Researcher: The target is an SRPBCC domain-containing protein from Bacteroidota.

Target sequence: MQQENYTATLLVDKTPEEVYNAINNVTGWWSTDFKGASQNAGDEFEVRFGDVHYSRHQLMETAPNQKVVWLVTDSQLNFLKDKTEWNGTINSFEIIPQAGKTQVLFTHHGLTPQIECFNSCTKGWNFYIDSLQQLITTGKGQPNQL

Starting minibinder: SAQEALLRKLERMLRSFQREVATLSNDPETISYTDRRLREMLLNLEIIEMYFRQEGASPGLMRRLARVRREFEALYRAVRAMR

Backbone model:
């Protein structure tokens, strides 16, 4: 078994700019319970999924149309023994032009098979990365509204 | 309590989905959208169950949650059968 970070890949018939804007539109695909800003390097935002998940993020790197990086600066994952397990982990979205389409490579650095939430968080990311794809391709994602 | 409030919200959502599925149109896009929403609910219910266990929910709350999960599973199967 590989000891690698969670990854997901999308390939969409949209421009890198459209993809970049969709990723930054966090309430459109991830969670509508959102406070803060998610547009520029240094921006901070937090999301909630009802009473089960809280996380706070800082945009560490935003290269327009190329890359978005979130550092998880705080978390409360109430379904885990280690409720702060996401603290210090990193989410990265790489946007790569591919023969007239756009690839997105999502990586959650620190989300590996060895940590408690791997199975649950993998299922969650699978759903919400699909939600992101729906936002990009149709204009309507499926953010969590608990 | 926070657990009781969340469970009551889930029970309200279940009733709403039951009504929605009972009148669901044959339109493939509508069926697909409802399928995705039910998949999300099943994901949420799995995580909420872990949350209830981690926070020491009573056996009664756990039984009610299990019933809600079973009912959502039945709705999901019904929508899958329409595809």
């Amino acid at each position: 078994m590989q000891q690698e970070n969670y990854t997901a890949t999308l390939l969409v018939d949209k421009t890198p700019e459209e993809v970049y804007n969709a990723i930054n539109n966090v309430t459109g695909w991830w969670s509508t319970d959102f406070k803060g800003a998610s547009q520029n390097a240094g921006d901070e935002f937090e999301v909630r999924f009802g009473d089960v998940h809280y996380s706070r993020h800082q945009l560490m790197e935003t290269a327009p149309n190329q890359k978005v990086v979130w550092l998880v600066t705080d978390s409360q994952l109430n379904f885990l023994k280690d409720k702060t397990e996401w603290n210090g982990t990193i989410n990265s979205f790489e946007i790569i032009p591919q023969a007239g389409k756009t690839q997105v490579l999502f990586t959650h650095h620190g989300l590996t098979p060895q940590i408690e939430c791997f199975n649950s968080c993998t299922k969650g990311w699978n759903f919400y990365i699909d939600s992101l794809q729906q936002l990009i391709t149709t204009g309507k994602g499926q953010p969590n509204q608990l | 309590s926070a657990q009781e409030a969340l469970l009551r919200k889930l029970e309200r959502m279940l009733r709403s989905f039951q009504r929605e599925v009972a009148t669901l149109s044959n339109d493939p896009e509508t069926i697909s959208y409802t399928d995705r929403r039910l998949r999300e609910m099943l994901l949420n219910l799995e995580i909420i169950e872990m949350y209830f266990r981690q926070e020491g929910a009573s056996p009664g709350l756990m039984r009610r949650l299990a019933r809600v999960r079973r009912e959502f599973e039945a709705l999901y199967r019904a929508v899958r059968a329409m595809r």

None of these binders has been made or tested; structures and binding effects alike are predictions.

Does Glu40→Arg/Tyr51→Phe gain or lose affinity compared with the starting design?

Modeller: It is predicted to lose affinity. In the binder's second helix, Glu40 hydrogen-bonds to target Tyr128 and Gln142. Arg bonds to the backbone of Gln142 and Pro143 but gives up Tyr128. Phe51, lacking tyrosine's hydroxyl, loses contact with target Asp51. Either loss could matter, and the starting design remains the parent.

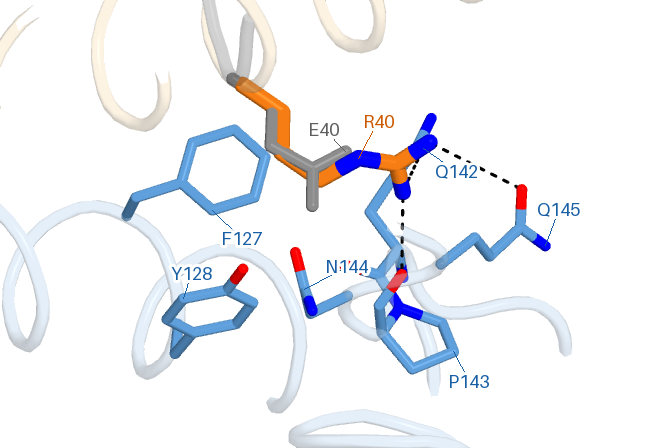
Glu40→Arg near target Phe127, Tyr128 and Gln142, with the old side chain gray, the new one orange and target residues blue. In every panel, a dashed line is a polar contact in that particular model; the discussion ignores those that don't recur across predictions.

Researcher: What's the verdict on Ala2→Gly/Lys9→Met?

Modeller: Very unfavourable, with much weaker predicted binding and no reliable placement on the target. Both positions lie in the first helix, Ala2 grazing target Asp51 and Lys9 grazing Gln145 and Leu146. Such light contacts don't explain so large a drop.

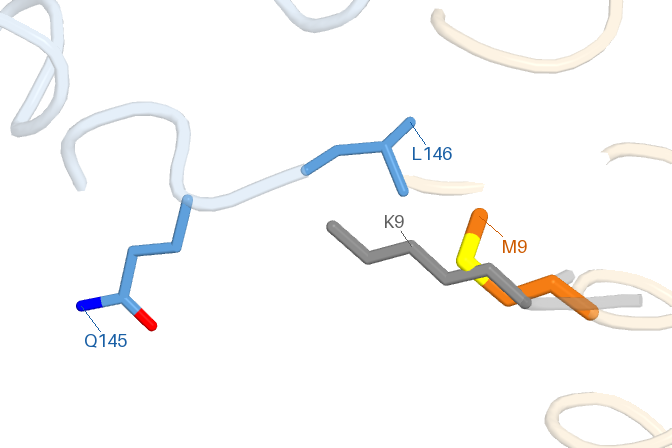
Lys9→Met beside target Gln145 and Leu146.

Researcher: Is Arg37→Ser/Ile48→Ala predicted to be the better binder?

Modeller: No, predicted far worse, with an uncertain binding mode. Arg37 only brushes target Gln142, and Ile48 brushes Val52 and Leu146. Shortening both might remove support around the second helix, but the contacts say little.

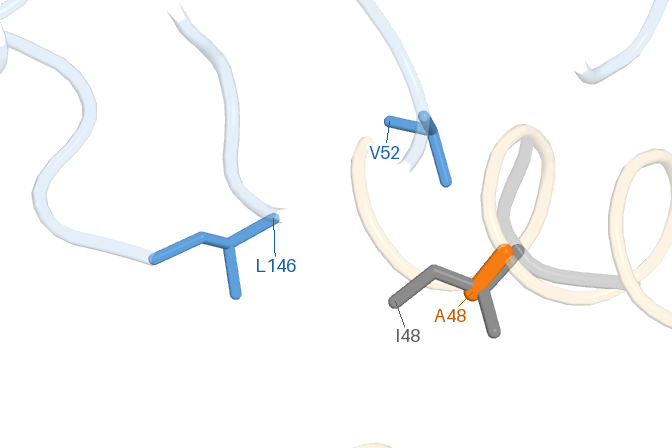
Ile48→Ala overlaid on the parent's pose, near target Val52 and Leu146.

Researcher: Which way does Arg36→Lys/Ile47→Ser shift affinity?

Modeller: Sharply downward in the prediction, and no convincing complex forms. Lys conserves the charge of Arg36, which skims target Phe127, Asp130 and Gln134. Ser replaces an isoleucine resting against target Val52 and Phe79. A small polar group on that greasy patch is the likelier problem, though the mutations aren't separated.

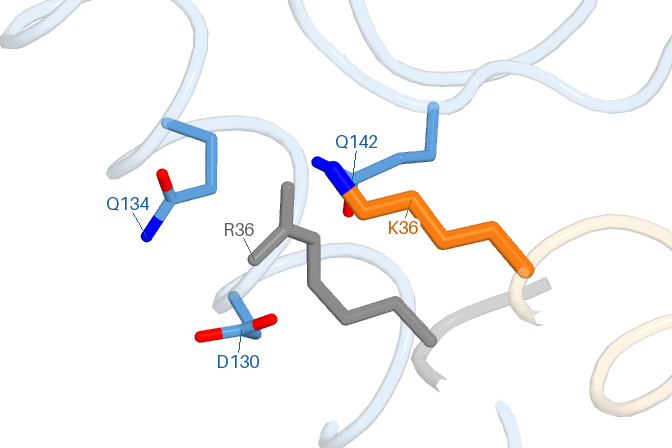
Arg36→Lys near target Asp130, Gln134 and Gln142.

Researcher: Does Arg36→Met/Glu40→Asp/Met50→Gly/Gln54→Ile gain or lose affinity?

Modeller: It loses a great deal of predicted affinity and has no dependable pose. Asp may be too short for Glu40's hydrogen bonds. Met50 and Gln54 both lean on target Phe79, so that contact is altered too. No single mutation can be blamed.

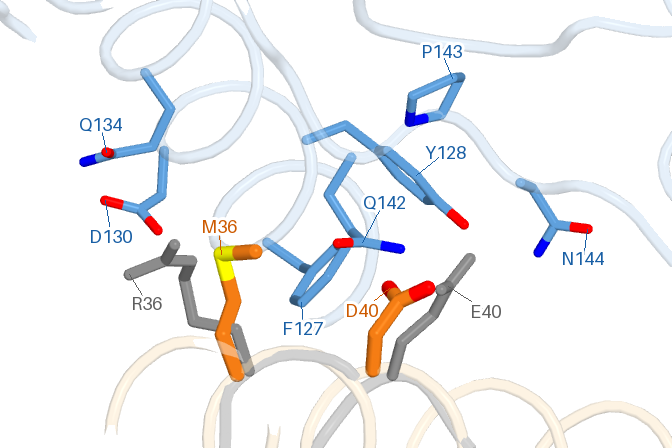
Glu40→Asp/Arg36→Met overlaid on the parent's pose, near target Phe127, Tyr128 and Gln142.

Researcher: What's the verdict on Lys9→Arg/Tyr33→Arg/Glu40→Ile/Tyr51→Phe?

Modeller: Unfavourable, with weaker modelled binding in a different pose. Arg9 now pairs with target Glu44, Arg33 moves from Lys140 to Asp82, and Phe51 lies against Met60, Thr62, Lys67 and Val69. Ile40 cannot make side-chain hydrogen bonds, which may help dislodge the binder.

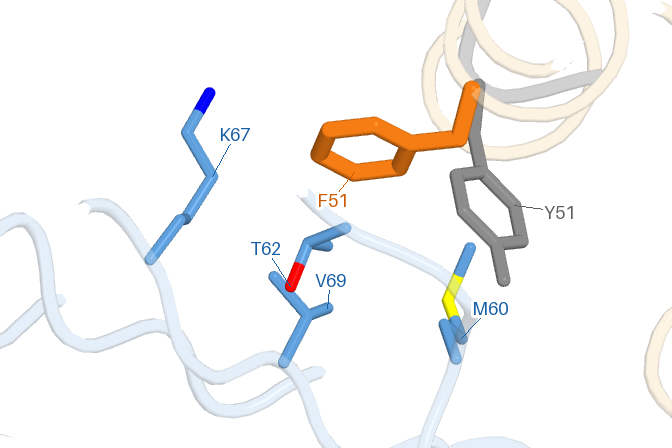
Tyr51→Phe near target Met60, Thr62, Lys67 and Val69, with the parent overlaid on the new pose.

Researcher: Is Glu46→Asp/Ile47→Leu predicted to bind better?

Modeller: Yes, predicted better, and it becomes the parent. The shorter Asp46 drops the salt bridge to target Lys123, while Leu47 keeps Phe79 but not Val52. Leucine generally suits helices better than isoleucine, which might help, but the contacts alone don't explain the gain.

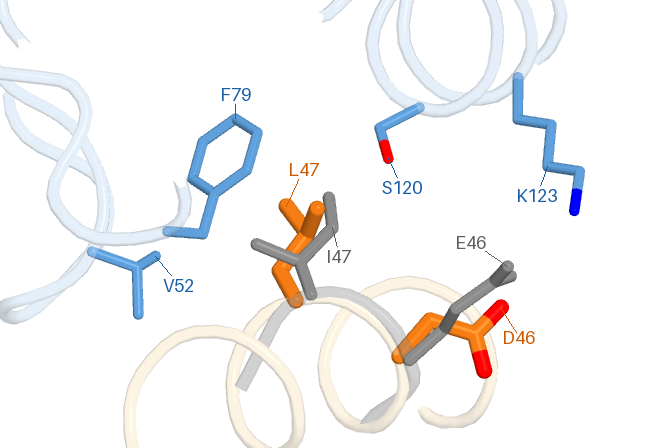
Ile47→Leu/Glu46→Asp near target Val52, Phe79 and Lys123.

Researcher: In which direction does Glu40→Gln/Met50→Gly move affinity?

Modeller: Upward; predicted affinity rises, and both mutations carry forward. In the parent, Glu40 bonds to target Tyr128 and the backbone of Asn144 and Gln145. Gln keeps Tyr128 and engages Gln142 and the Pro143 backbone instead, plausibly because an amide can donate as well as accept hydrogen bonds. Gly50 gives up most of methionine's contact with target Phe79, while binder Gln54 settles against that ring.

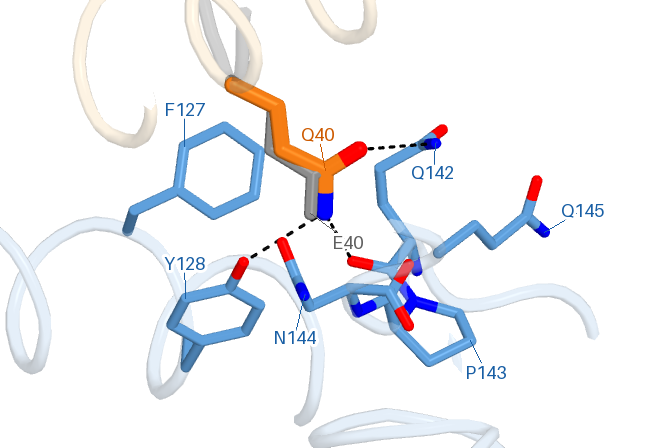
Glu40→Gln among target Phe127, Tyr128, Gln142 and Pro143.

Researcher: Does Arg39→Phe/Gln40→Leu/Asn44→Leu/Gln54→Ile gain or lose against this parent?

Modeller: It is predicted to lose heavily. Phe39 forfeits a salt bridge to target Asp130, Leu40 loses glutamine's hydrogen bonds, Leu44 loses the bond to Asn144, and Ile54 no longer reaches Lys81. Extra hydrophobic contact apparently cannot replace these polar partnerships.

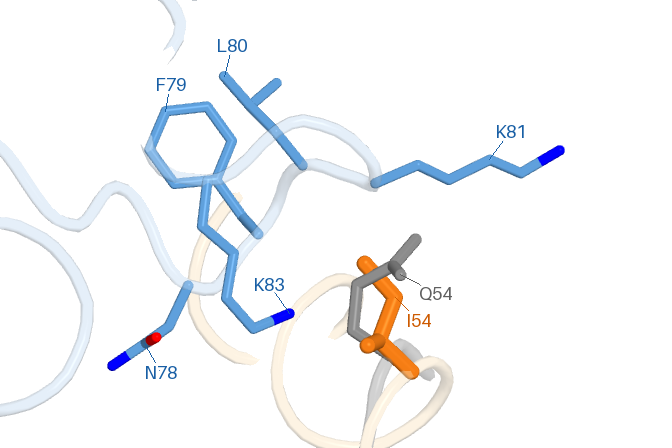
Gln54→Ile beside target Phe79, Leu80 and Lys81.

Researcher: And the verdict on Gln54→Arg/Glu55→Met?

Modeller: Strongly unfavourable; computed binding is much weaker. Arg54 keeps glutamine's contacts with target Phe79, Leu80 and Lys81, but Met55 loses the salt bridge to Lys83. Adding positive charge and removing negative charge beside these lysines is probably a poor match.

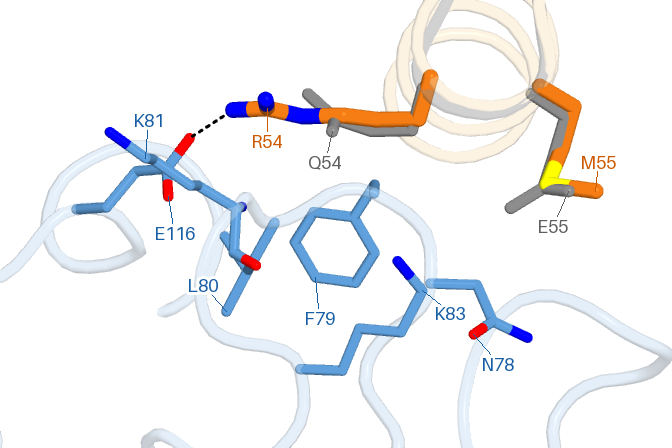
Gln54→Arg/Glu55→Met near target Phe79, Lys81 and Lys83.

Researcher: Is Gln40→His/Leu47→Met/Gly50→Leu/Gln54→Phe predicted to be the better binder?

Modeller: No, predicted far worse. His40 bonds to target Tyr128 and Gln145 but abandons Gln142 and Pro143. Leu50 now rests on target Phe79, while Phe54 leaves it, and both Met47 and Tyr51 lose target Val52. The added bulk may disturb the fit around Phe79.

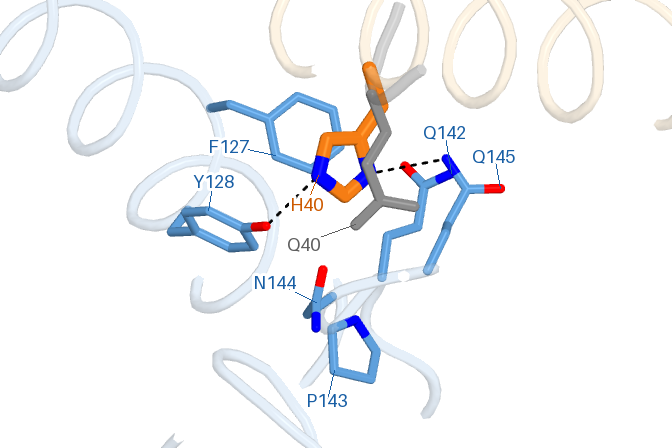
Gln40→His near target Phe127, Tyr128 and Gln145.

Researcher: Which way does Ser25→Ala/Arg37→Lys/Ile48→Val/Phe72→Thr shift affinity?

Modeller: Upward; affinity likely rises, making this mutant the parent. Position 25, in a loop, and position 72, in the third helix, have no lasting target contact. Lys37 grazes target Gln142 as arginine does, and Val48 touches Leu146 more lightly than isoleucine. Nothing there accounts for the improvement.

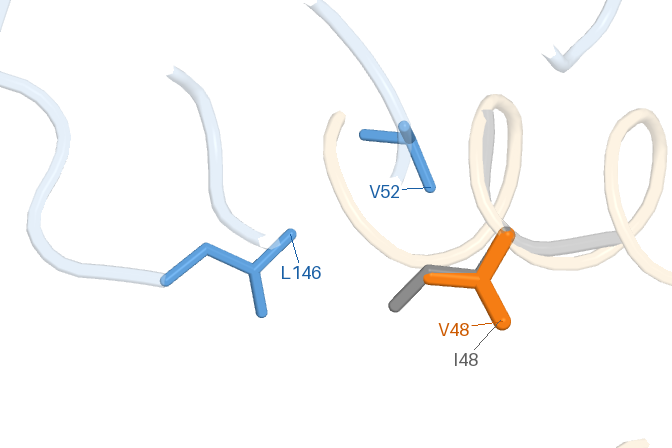
Ile48→Val near target Val52 and Leu146.

Researcher: Does Pro28→Gln/Tyr33→Ala gain or lose affinity?

Modeller: Neither; predicted affinity is roughly conserved, so the parent stays. Position 28 sits off the interface. Ala33 loses the ring's contact with target Lys140, which therefore seems dispensable.

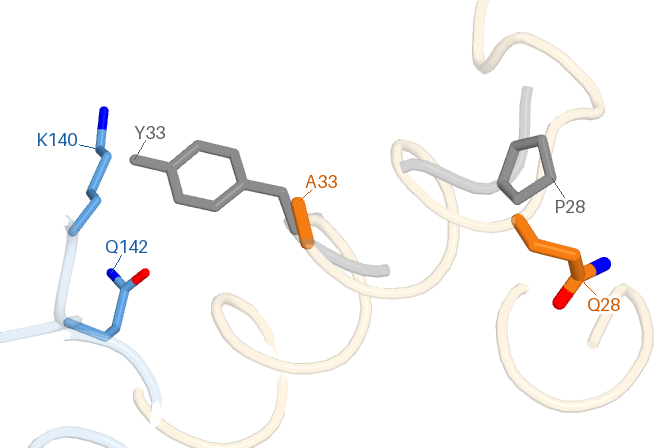
Tyr33→Ala/Pro28→Gln with target Lys140 and Gln142.

Researcher: What's the verdict on Gln3→Glu/Thr23→Ala?

Modeller: Neutral. Modelled binding is about the same, and neither mutation is kept. Both first-helix positions lack steady target contact, and binder Arg36 slips off target Gln134 without evident cost.

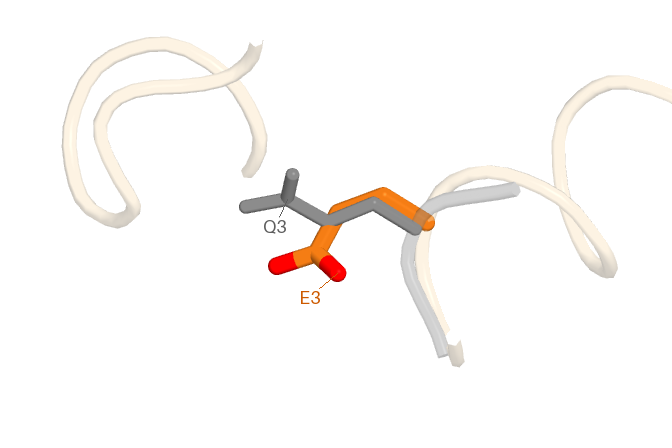
Gln3→Glu, with no target residue close enough to show.

Researcher: Is Lys9→Met/Arg39→Val/Gly50→Ala/Tyr51→Asn predicted to bind better?

Modeller: No, predicted far worse, without a trustworthy docking position. In this parent, Lys9 bonds to the backbone of target Leu146, Arg39 pairs with Asp130, and Tyr51 covers Asp51, Val52 and Asn78. Met and Val cannot make those polar links, and Asn has less reach, so several losses may add up.

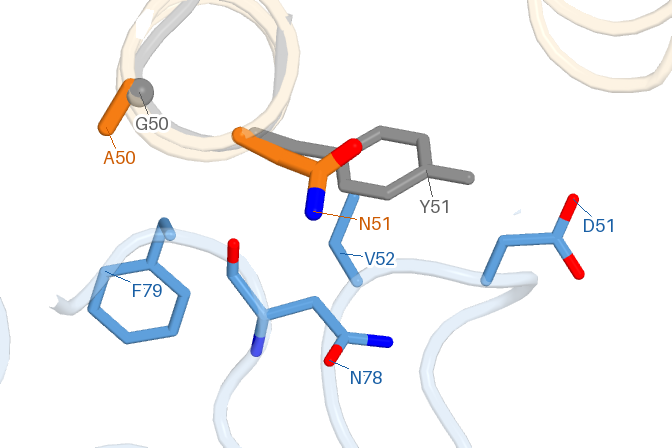
Tyr51→Asn/Gly50→Ala overlaid on the parent's pose, near target Asp51, Val52, Asn78 and Phe79.

Researcher: In which direction does Arg36→Val/Tyr51→Lys move affinity?

Modeller: Neither direction; affinity is likely unchanged, and the parent stands. Val36 trades target Gln134 for Phe127 and Gln142. Lys51 keeps tyrosine's neighbours and adds a salt bridge to target Asp51, suggesting that a long chain with a polar tip can stand in for the ring.

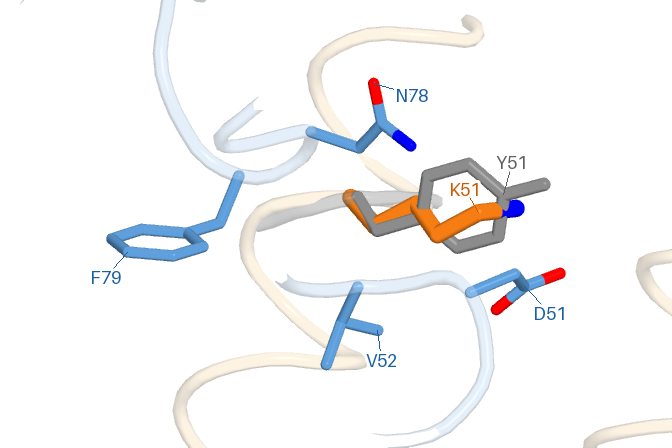
Tyr51→Lys beside target Asp51, Val52 and Asn78.

Researcher: Does Met62→Arg/Arg83→Leu gain or lose affinity?

Modeller: It gains predicted affinity and becomes the parent. Neither position, in the third helix and at the chain's end, holds onto the target. Binder Arg36 exchanges contact with target Gln134 for a backbone hydrogen bond to Gln142, but how the mutations help is unclear.

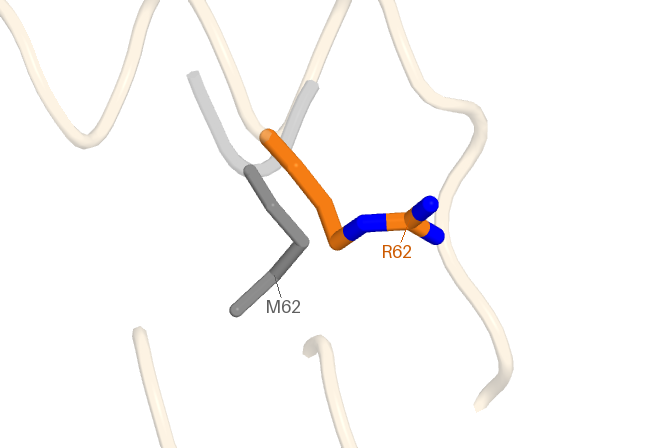
Met62→Arg, with no target residue near enough to draw.

Researcher: What's the verdict on Gln40→Tyr/Gly50→Val?

Modeller: Very unfavourable, with much weaker predicted binding and no settled pose. Tyrosine probably cannot reproduce glutamine's bonds to target Tyr128, Gln142 and Pro143, and branched Val50 may fit poorly beside Phe79. Either could be responsible.

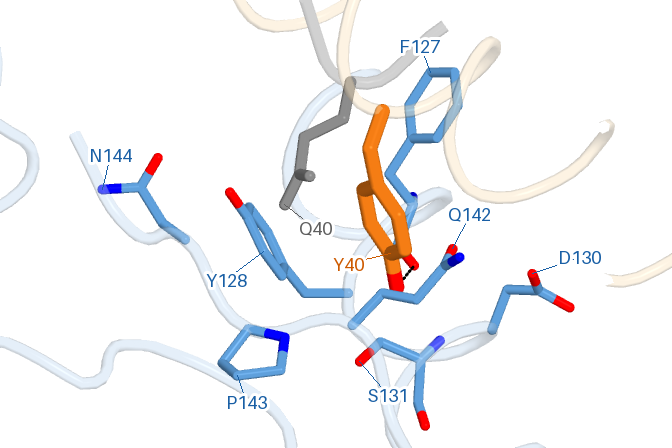
Gln40→Tyr near target Phe127, Tyr128, Gln142 and Pro143.

Researcher: Which design comes out best overall?

Modeller: The Met62→Arg/Arg83→Leu mutant, which also inherits Glu46→Asp/Ile47→Leu, Glu40→Gln/Met50→Gly and Ser25→Ala/Arg37→Lys/Ile48→Val/Phe72→Thr. It is predicted to bind far better than the starting design, with a confidently modelled interface.

Final sequence: SAQEALLRKLERMLRSFQREVATLANDPETISYTDRKLRQMLLNLDLVEGYFRQEGASPGLRRRLARVRRETEALYRAVRAML

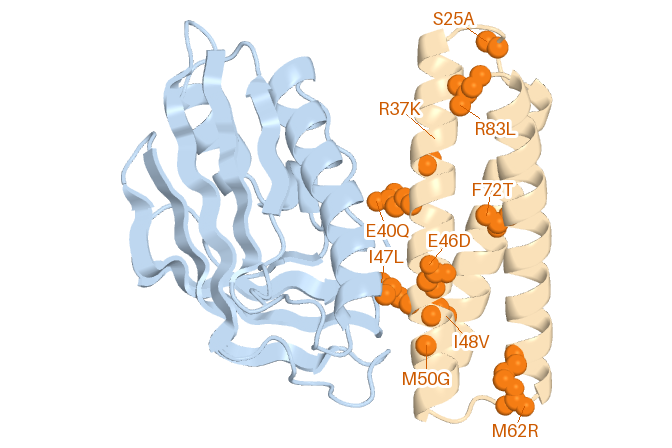
The final complex, with the target pale blue, the binder pale orange and side chains that differ from the start as orange spheres.

Researcher: So what does this target want from a binder?

Modeller: The predictions favor a second helix that spans a polar site and a hydrophobic patch. At the polar site, Gln40 rests on target Phe127 and bonds to Tyr128, Gln142 and Pro143, while Asn44 bonds to Asn144. Leu43 covers target Lys123 and Phe127, and Lys9, from the first helix, holds the backbone of Gln145 and Leu146.

At the patch, they favor Leu47 against target Phe49, Val52 and Phe79, with glycine at 50. Position 51 suits a long, polar-tipped residue, Tyr or Lys, near target Asp51. Gln54 lies along target Phe79, Leu80 and Lys81, with acidic Glu55 beside it. Binder positions 33 and 36 look more forgiving, and the salt bridge from 46 is unnecessary.

The predictions disfavor hydrophobic or bulky replacements at 40, a small polar residue at 47, replacing Gln54, added positive charge near target Lys81 and Lys83, and stripping the polar groups from binder positions 9, 39 and 44. Every mutant changes several positions together, so these are inferred preferences, and some predicted gains arise with little change at the interface.